# Recognition of a YozE SAM-like domain by a nanobody

A surface that mixes nonpolar side chains with charged and polar groups poses a double problem: a binder must cover the former while replacing any hydrogen bonds to water that it strips from the latter. Here such a surface is formed by helices and an adjoining loop of a YozE SAM-like domain-containing protein from Vagococcus, and the binder is a 122-residue nanobody.

Target: MRNKSFHQFVQTKRNPKATDALATLAEEICQDSQFPRFSTEYNEISRYLEDSVNYVQSMDHFDVLWQQYEENT

Starting nanobody: QVQLVETGGGLVQAGGSLRLSCAASGNTSLIYRMGWYRQAPGKQRELVAAIKLSGTTEYADSVQGRFTISRDNAKNAVYLQMNSLTPEDTAVYFCNARSLLPGDLNGEEEYWGQGTQVTVSS

Co-folded model of the target and the binder:
């Protein structure tokens, strides 16, 4: 049973003072009103980020955040 | 800081197989790509195979179909299965990892192992 969606996890990683690539992506995800807020599924979220948004510099950044999510859930 | 430790190199007859292993330790949470490069005497280091966290793989043309890279994210390890080896595969094989840097907008770092010798005799 998973208690936290990816979007909820990313909210715990917000750091408005940080300027690195992961912090930048985390902030964009948190500000995205159309993000799949309840999803726990890699394929759903990766398709959304690839197809529906323009703020992703590199899917490698997403993959690192996703690995952190898996390690913490 | 990331440390990479290779194992599995050695001497093998042409047509044989070897499996290389590389384990990463240290600050591994930002690693997004691991792979293998090789360098034969008098040649430049070249990519052999790489794998991203997504599972996406890349192979040099010369090893496509003979070598297989795989990954164990829980152990931060990658493996290179090398089949149908020929003397042209003789080289030092280096494990490589690419990692993001915290606190730098587009910063990243590459890490290298010390290398392991693979020698394929005819």
């Amino acid at each position: 049973m998973r208690n936290k969606s990816f979007h909820q996890f990313v909210q715990t990683k917000r750091n408005p003072k940080a300027t690195d690539a992961l912090a930048t992506l985390a902030e964009e995800i948190c500000q995205d009103s159309q993000f799949p807020r309840f999803s726990t599924e890699y394929n759903e979220i990766s398709r959304y980020l690839e197809d529906s948004v323009n703020y992703v510099q590199s899917m490698d950044h997403f993959d690192v955040l996703w690995q952190q999510y898996e390690e913490n859930t | 800081q990331v440390q990479l430790v290779e194992t599995g190199g050695g001497l093998v007859q042409a047509g044989g197989s070897l499996r290389l292993s590389c384990a990463a330790s240290g600050n591994t949470s930002l690693i997004y790509r691991m792979g293998w490069y090789r360098q034969a005497p008098g040649k430049q280091r070249e990519l052999v195979a790489a794998i991203k966290l997504s599972g996406t793989t890349e192979y040099a043309d010369s090893v496509q179909g003979r070598f297989t890279i795989s990954r164990d994210n829980a152990k931060n390890a990658v493996y290179l299965q090398m089949n149908s080896l020929t003397p042209e595969d003789t080289a030092v094989y280096f494990c490589n990892a690419r990692s993001l840097l915290p606190g730098d907008l587009n910063g990243e770092e590459e890490y290298w192992g010390q290398g392991t010798q693979v020698t394929v005799s005819s």

Every verdict on binding rests on a computed assessment of a modelled structure, with nothing measured. Residues are numbered sequentially along each chain, not by an antibody scheme. Substitutions are always in the nanobody, and each trial is compared with the incumbent, the best design so far.

At the start, nanobody Y32 and K52 meet target D60, while L53 and L100 flank target V64. G103 and L105, in the CDR3 loop, reach target D20 and T19.

Trial 1. S29F+S54T+G103Q changes serines that graze target V64 (S29) and Y42 and D63 (S54), plus a glycine whose backbone hydrogen-bonds to target D20. The variant is a poorer predicted binder. It has no reliable pose, so the cost cannot be traced to any one of the enlarged side chains.

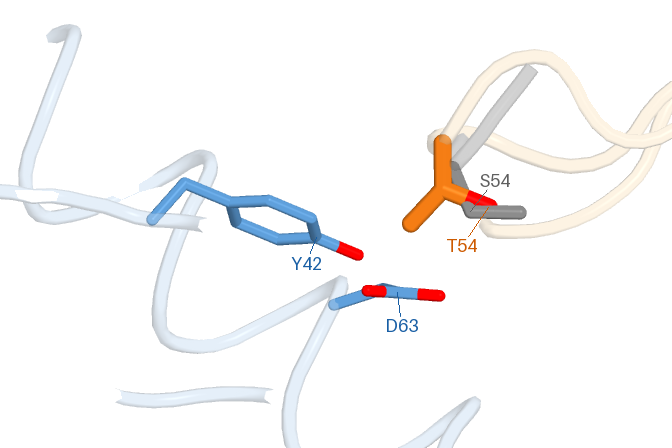
S54T, overlaid on the earlier pose near target Y42 and D63, with the old side chain gray, the new orange and target residues blue. Each close-up shows one of several predicted models, with close polar atoms joined by dashes; the text counts only contacts that most of the models share.

Trial 2. L30I+Y32W+K52D alters CDR1's L30, which brushes target L22, V64 and Q68, and both residues lying against target D60, where K52 forms a salt bridge. The modelled interaction gets weaker, and no dependable pose emerges. Facing D60 with another carboxylate plausibly turns attraction into repulsion.

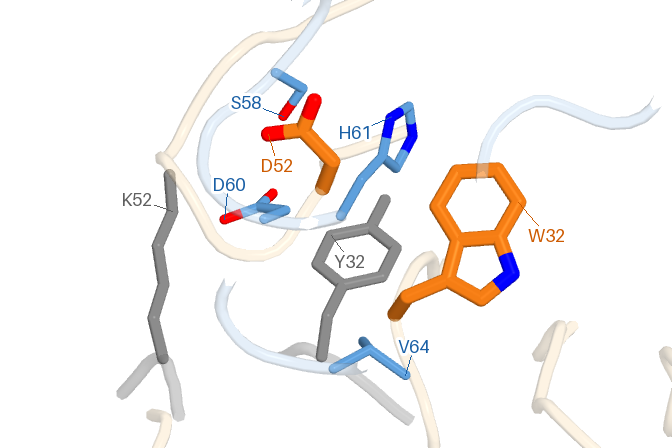
Y32W and K52D with target S58, D60, H61 and V64.

Trial 3. G103N+L105G replaces the CDR3 glycine bonded to target D20 and the leucine resting on target T19. The pair is computed to be favorable and becomes the incumbent. N103 keeps the backbone bond, while G105 makes a main-chain hydrogen bond with target A21. Glycine's flexibility may let the two backbones approach.

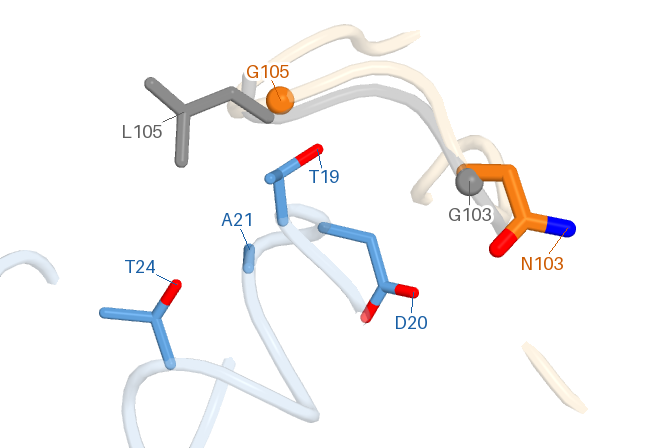
L105G and G103N with target T19, D20, A21 and T24.

Trial 4. L30F+S54V+P102Y changes marginal contacts: L30 near target V64, S54 near target D63 and P102 near target D20. Predicted binding declines. The model cannot place this variant with confidence, leaving open whether either new ring is at fault.

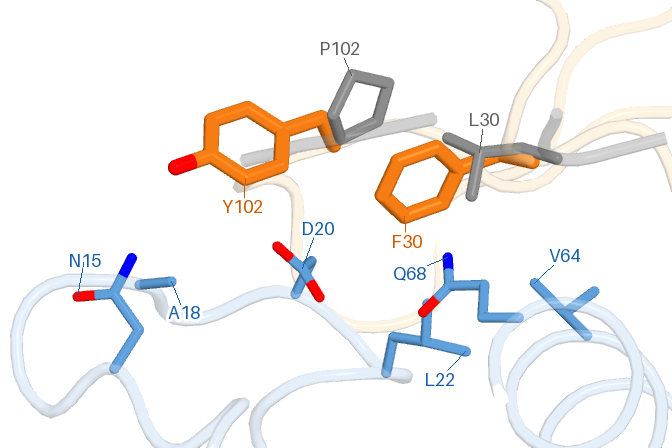
L30F and P102Y with target N15, A18, D20, L22, V64 and Q68.

Trial 5. L30I+L101Y+N103H revisits L30 and changes two neighbors of target D20, the lightly touching L101 and the backbone-bonded N103. The modelled interaction gets much weaker. Crowding in CDR3 is conceivable, but no trustworthy pose is available to show it.

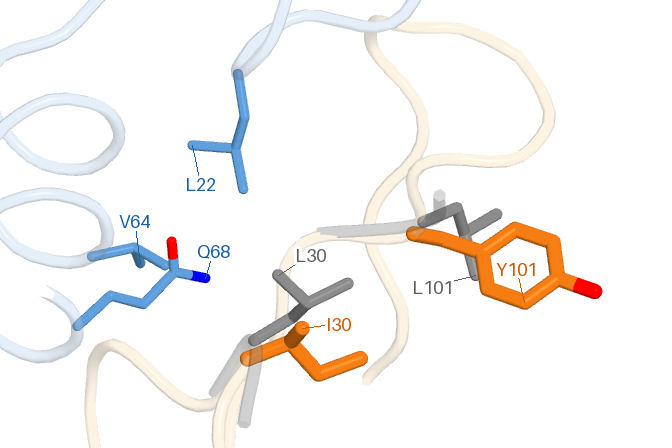
L30I and L101Y with target L22, V64 and Q68.

Trial 6. K52E+L100F exchanges the lysine paired with target D60 and the leucine seated on target L22, H61 and V64. The combination is computed to be unfavorable, and its placement is uncertain. Charge reversal is again suspect, although phenylalanine could also overfill the leucine's space.

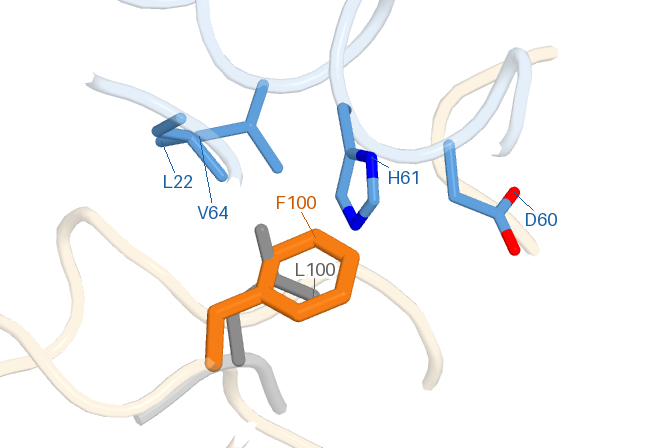
L100F with target L22, D60, H61 and V64.

Trial 7. L30H+Y32R+S54M+N106P changes the peripheral L30 and S54, the ring on target D60, and an asparagine hydrogen-bonded to target Q57. The result is a far poorer predicted binder, without a credible pose. Proline may constrain CDR3, and a positive charge offered to D60 does not rescue the set.

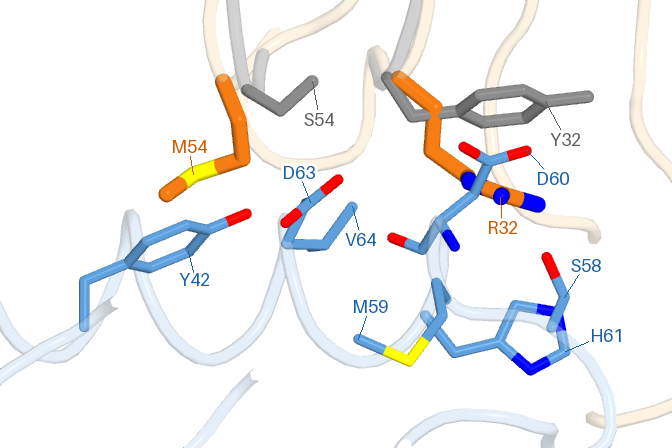
Y32R and S54M, overlaid on the earlier pose near target Y42, D60, H61 and D63.

Trial 8. S29V+Y32G+L100I+D104I replaces Y32 on target D60, L100 on target L22, H61 and V64, and residues skimming target V64 (S29) and D20 (D104). Predicted binding falls sharply, with no settled pose. Deleting the ring and reshaping the leucine may undermine the established packing.

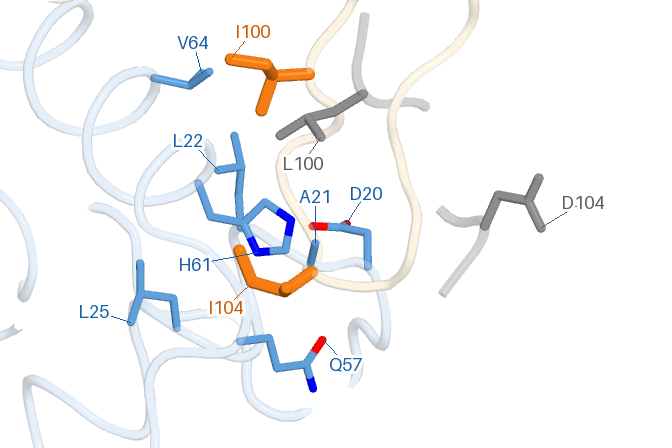
L100I and D104I, overlaid on the earlier pose near target D20, L22, H61 and V64.

Trial 9. L101V+P102F+D104S changes CDR3 residues that each only graze target D20. The modelled interaction gets stronger, and all three are carried forward. F102 lies against target K13, L22, A23 and L65, and V101 against D20. In CDR1, S29 gains backbone bonds to target Q67 and Q68 and L30 settles on V64, although the bonds from G105 and N106 disappear. The ring probably buries nonpolar surface, while removing the D104 charge may ease repulsion from target D20.

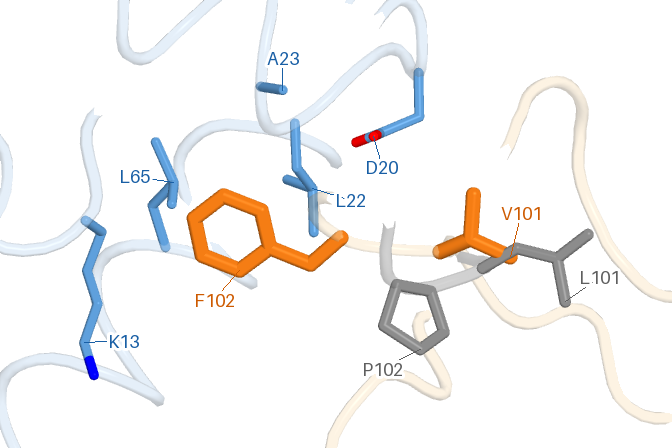
P102F and L101V with target K13, D20, L22, A23 and L65.

Trial 10. F102S+N103G+G105R replaces that ring, a glycine skirting target D20, and N103, which now also lies on target N15 and A18 and bonds to the K13 backbone. The set is computed to be strongly unfavorable. The pose shifts, S102 and R105 make only glancing contact, and the recent CDR1 gains vanish. G103 retains just the backbone bond to D20, suggesting that the lost side chains help hold the loop in place.

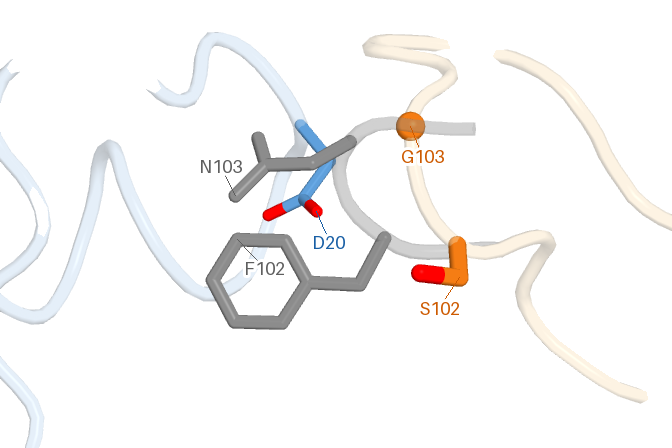
N103G and F102S with target D20.

Trial 11. K52R+F102S+N103G+G105P removes the same ring and amide from the target's K13 region, and changes the lysine on target D60 and the glycine near target D20. This is a poorer predicted binder. R52 preserves the salt bridge and P105 rests on target T19, but these apparently cannot offset the packing lost at positions 102, 103 and 30.

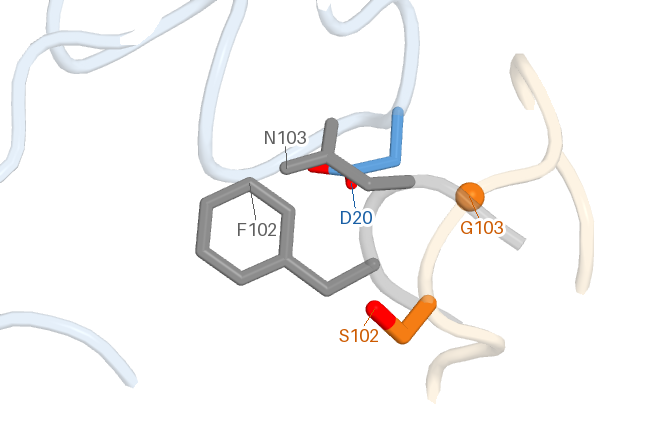
N103G and F102S beside target D20.

Trial 12. L30M+K52R+S99R alters the leucine on target V64 and Q68, the lysine bridging to target D60, and a serine with no persistent contact. A better predicted binder results and takes over as incumbent. M30 keeps the leucine's partners and N103 gains a hydrogen bond to target N15, yet R52 scarcely reaches D60, R99 finds no steady partner and S29 loses its backbone bonds. These contacts do not readily explain the gain.

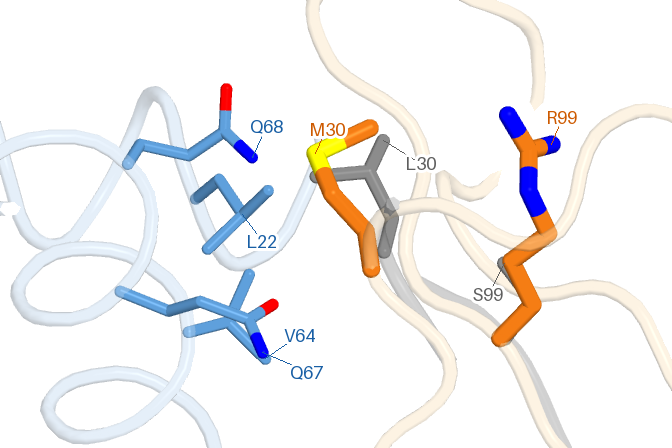
L30M and S99R with target L22, V64, Q67 and Q68.

Trial 13. M30W+F102M+N103Q+G105Y changes M30 on target V64 and Q68, F102 on target K13, L22 and L65, N103 on target N15 and A18, and the barely engaged G105. The modelled interaction weakens greatly. In a shifted pose, W30 moves to target D20 and L22, M102 loses the ring's packing, and Q103 keeps only its backbone bond. Y105 engages target T19 and T24, apparently too little compensation.

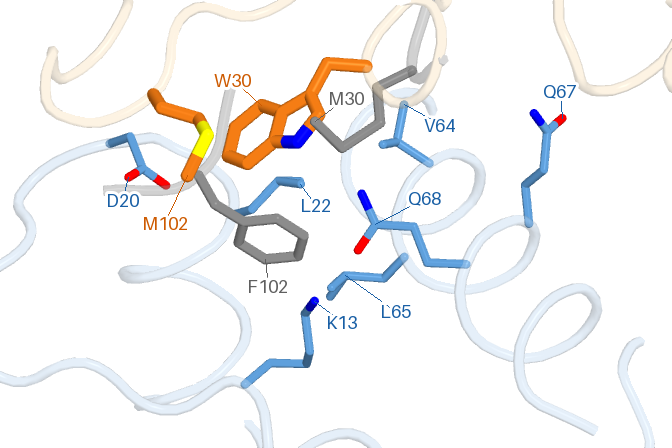
M30W and F102M with target K13, D20, L22, V64, L65 and Q68.

Trial 14. N106A+G107D replaces CDR3 residues that brush target D20 and, for N106, A21. The pair is computed to be unfavorable. Even so, D107 rests on target A21 and hydrogen-bonds to its backbone, F102 reaches target A23, and S104 bonds to target D20. The contacts leave the decline unexplained; perhaps N106 supports the loop's shape.

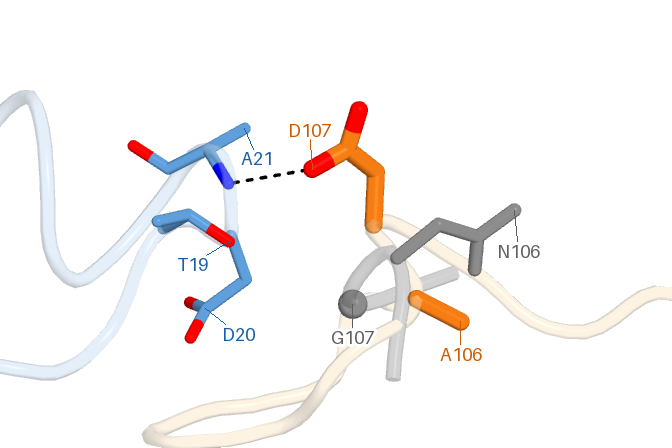
G107D and N106A with target T19, D20 and A21.

Trial 15. R52N+L100N+F102R changes the arginine near target D60 and the two nonpolar side chains sharing target L22. The variant is a much poorer predicted binder and lacks a reliable pose. Polar groups are costly to bury, which probably makes them ill suited to this patch.

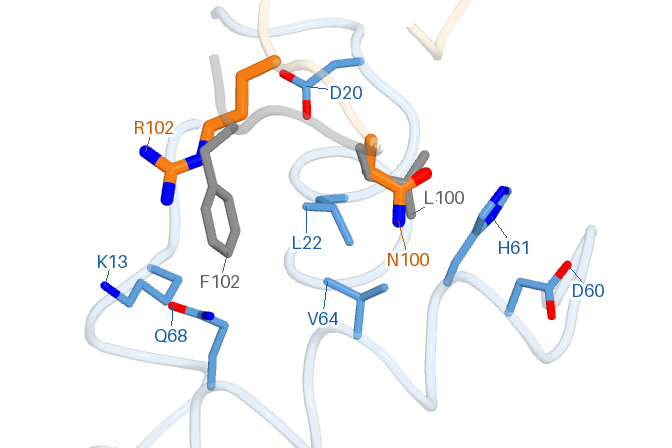
F102R and L100N, overlaid on the earlier pose near target K13, L22, H61 and V64.

Trial 16. R33Y+T56R+V101L+G107D changes R33 and T56, which have no lasting target contact, and V101 and G107, which skim target D20. The modelled interaction strengthens, making this the incumbent. The contacts gained in trial 14 recur, and S29 bonds to target Q68, while N103 loses its bond to target N15. Y33 and R56 stay unengaged and L101 marginal. Since D107 appears in both outcomes, retaining N106 or adding the other substitutions presumably makes the difference.

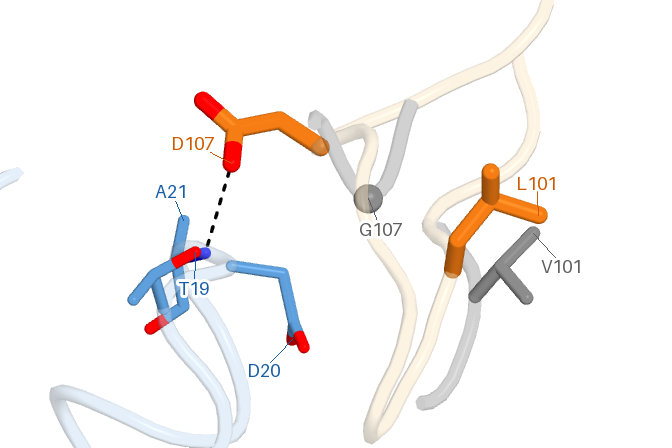
G107D and V101L with target T19, D20 and A21.

Trial 17. M30N+F102Y+N103G+E110D replaces M30 on target V64 and Q68, F102 on the patch around target L22, N103 on target N15 and A18, and the unengaged E110. The combination is computed to be highly unfavorable. N30 bonds to Q68, but Y102 leaves the patch, G103 keeps only its backbone bond, and S29, S104 and D107 lose contacts. The tyrosine hydroxyl may resist burial, though losing N103 could also unseat the ring.

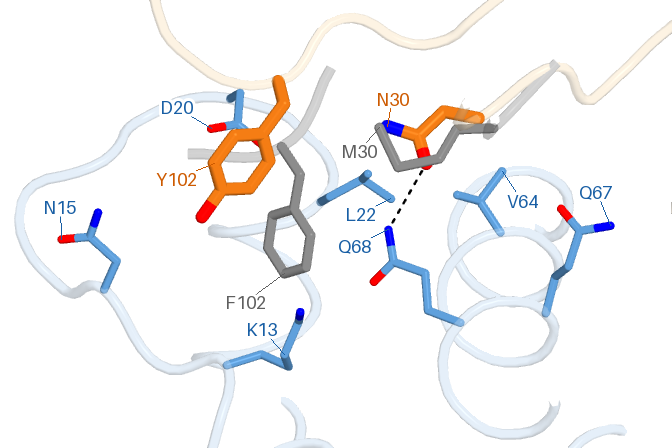
F102Y and M30N with target K13, N15, D20, L22, V64 and Q68.

Trial 18. L53P+L101F+S104N+N106L changes CDR2's leucine on target D63, V64 and Q67, the serine backbone-bonded to target D20, and the lightly touching L101 and N106. Predicted binding drops steeply, and no convincing pose remains. Proline may both sacrifice packing and distort CDR2, but its effect is not isolated.

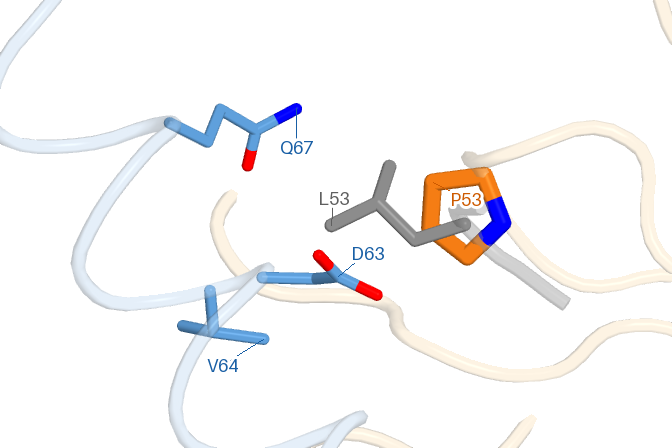
L53P, overlaid on the earlier pose near target D63, V64 and Q67.

The best design comes from trial 16 and is a far better predicted binder than the start, with a confidently modelled interface. It carries L30M+R33Y+K52R+T56R+S99R+P102F+G103N+D104S+L105G+G107D, position 101 having returned to leucine.

Final nanobody: QVQLVETGGGLVQAGGSLRLSCAASGNTSMIYYMGWYRQAPGKQRELVAAIRLSGRTEYADSVQGRFTISRDNAKNAVYLQMNSLTPEDTAVYFCNARRLLFNSGNDEEEYWGQGTQVTVSS

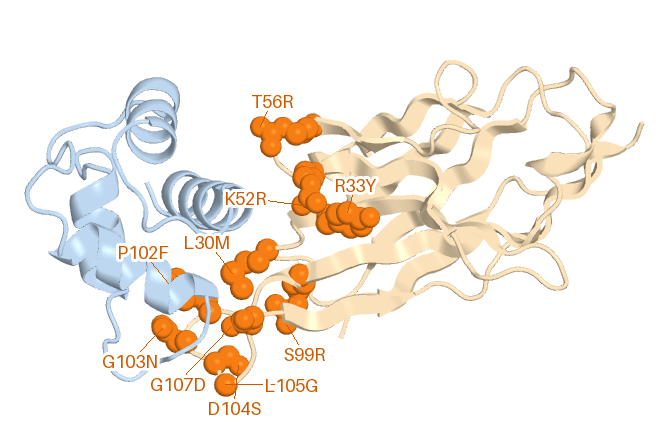
The final complex, target pale blue and nanobody pale orange, with side chains that differ from the start as orange spheres.

The predictions favor nonpolar side chains over the target's helical surface: F102 on target K13, L22, A23, A26 and L65; L100 on target L22, H61 and V64; L53 on target D63, V64 and Q67; and methionine or leucine at 30 on target V64 and Q68. At target D60 they favor Y32 alongside lysine or arginine at 52, which forms a salt bridge in the final model.

Around the target's loop, the preferred partners are compact and polar. N103 covers target N15 and A18, the backbones of N103 and S104 bond to target D20, and D107 bonds to the backbone of target A21. At the other edge, S29 bonds to target Q68.

The predictions discourage an acid at 52, polar residues at 100 or 102, proline at 53, and replacing Y32 or giving up F102 and N103 together. Because every trial combines substitutions, these preferences remain inferences about individual positions.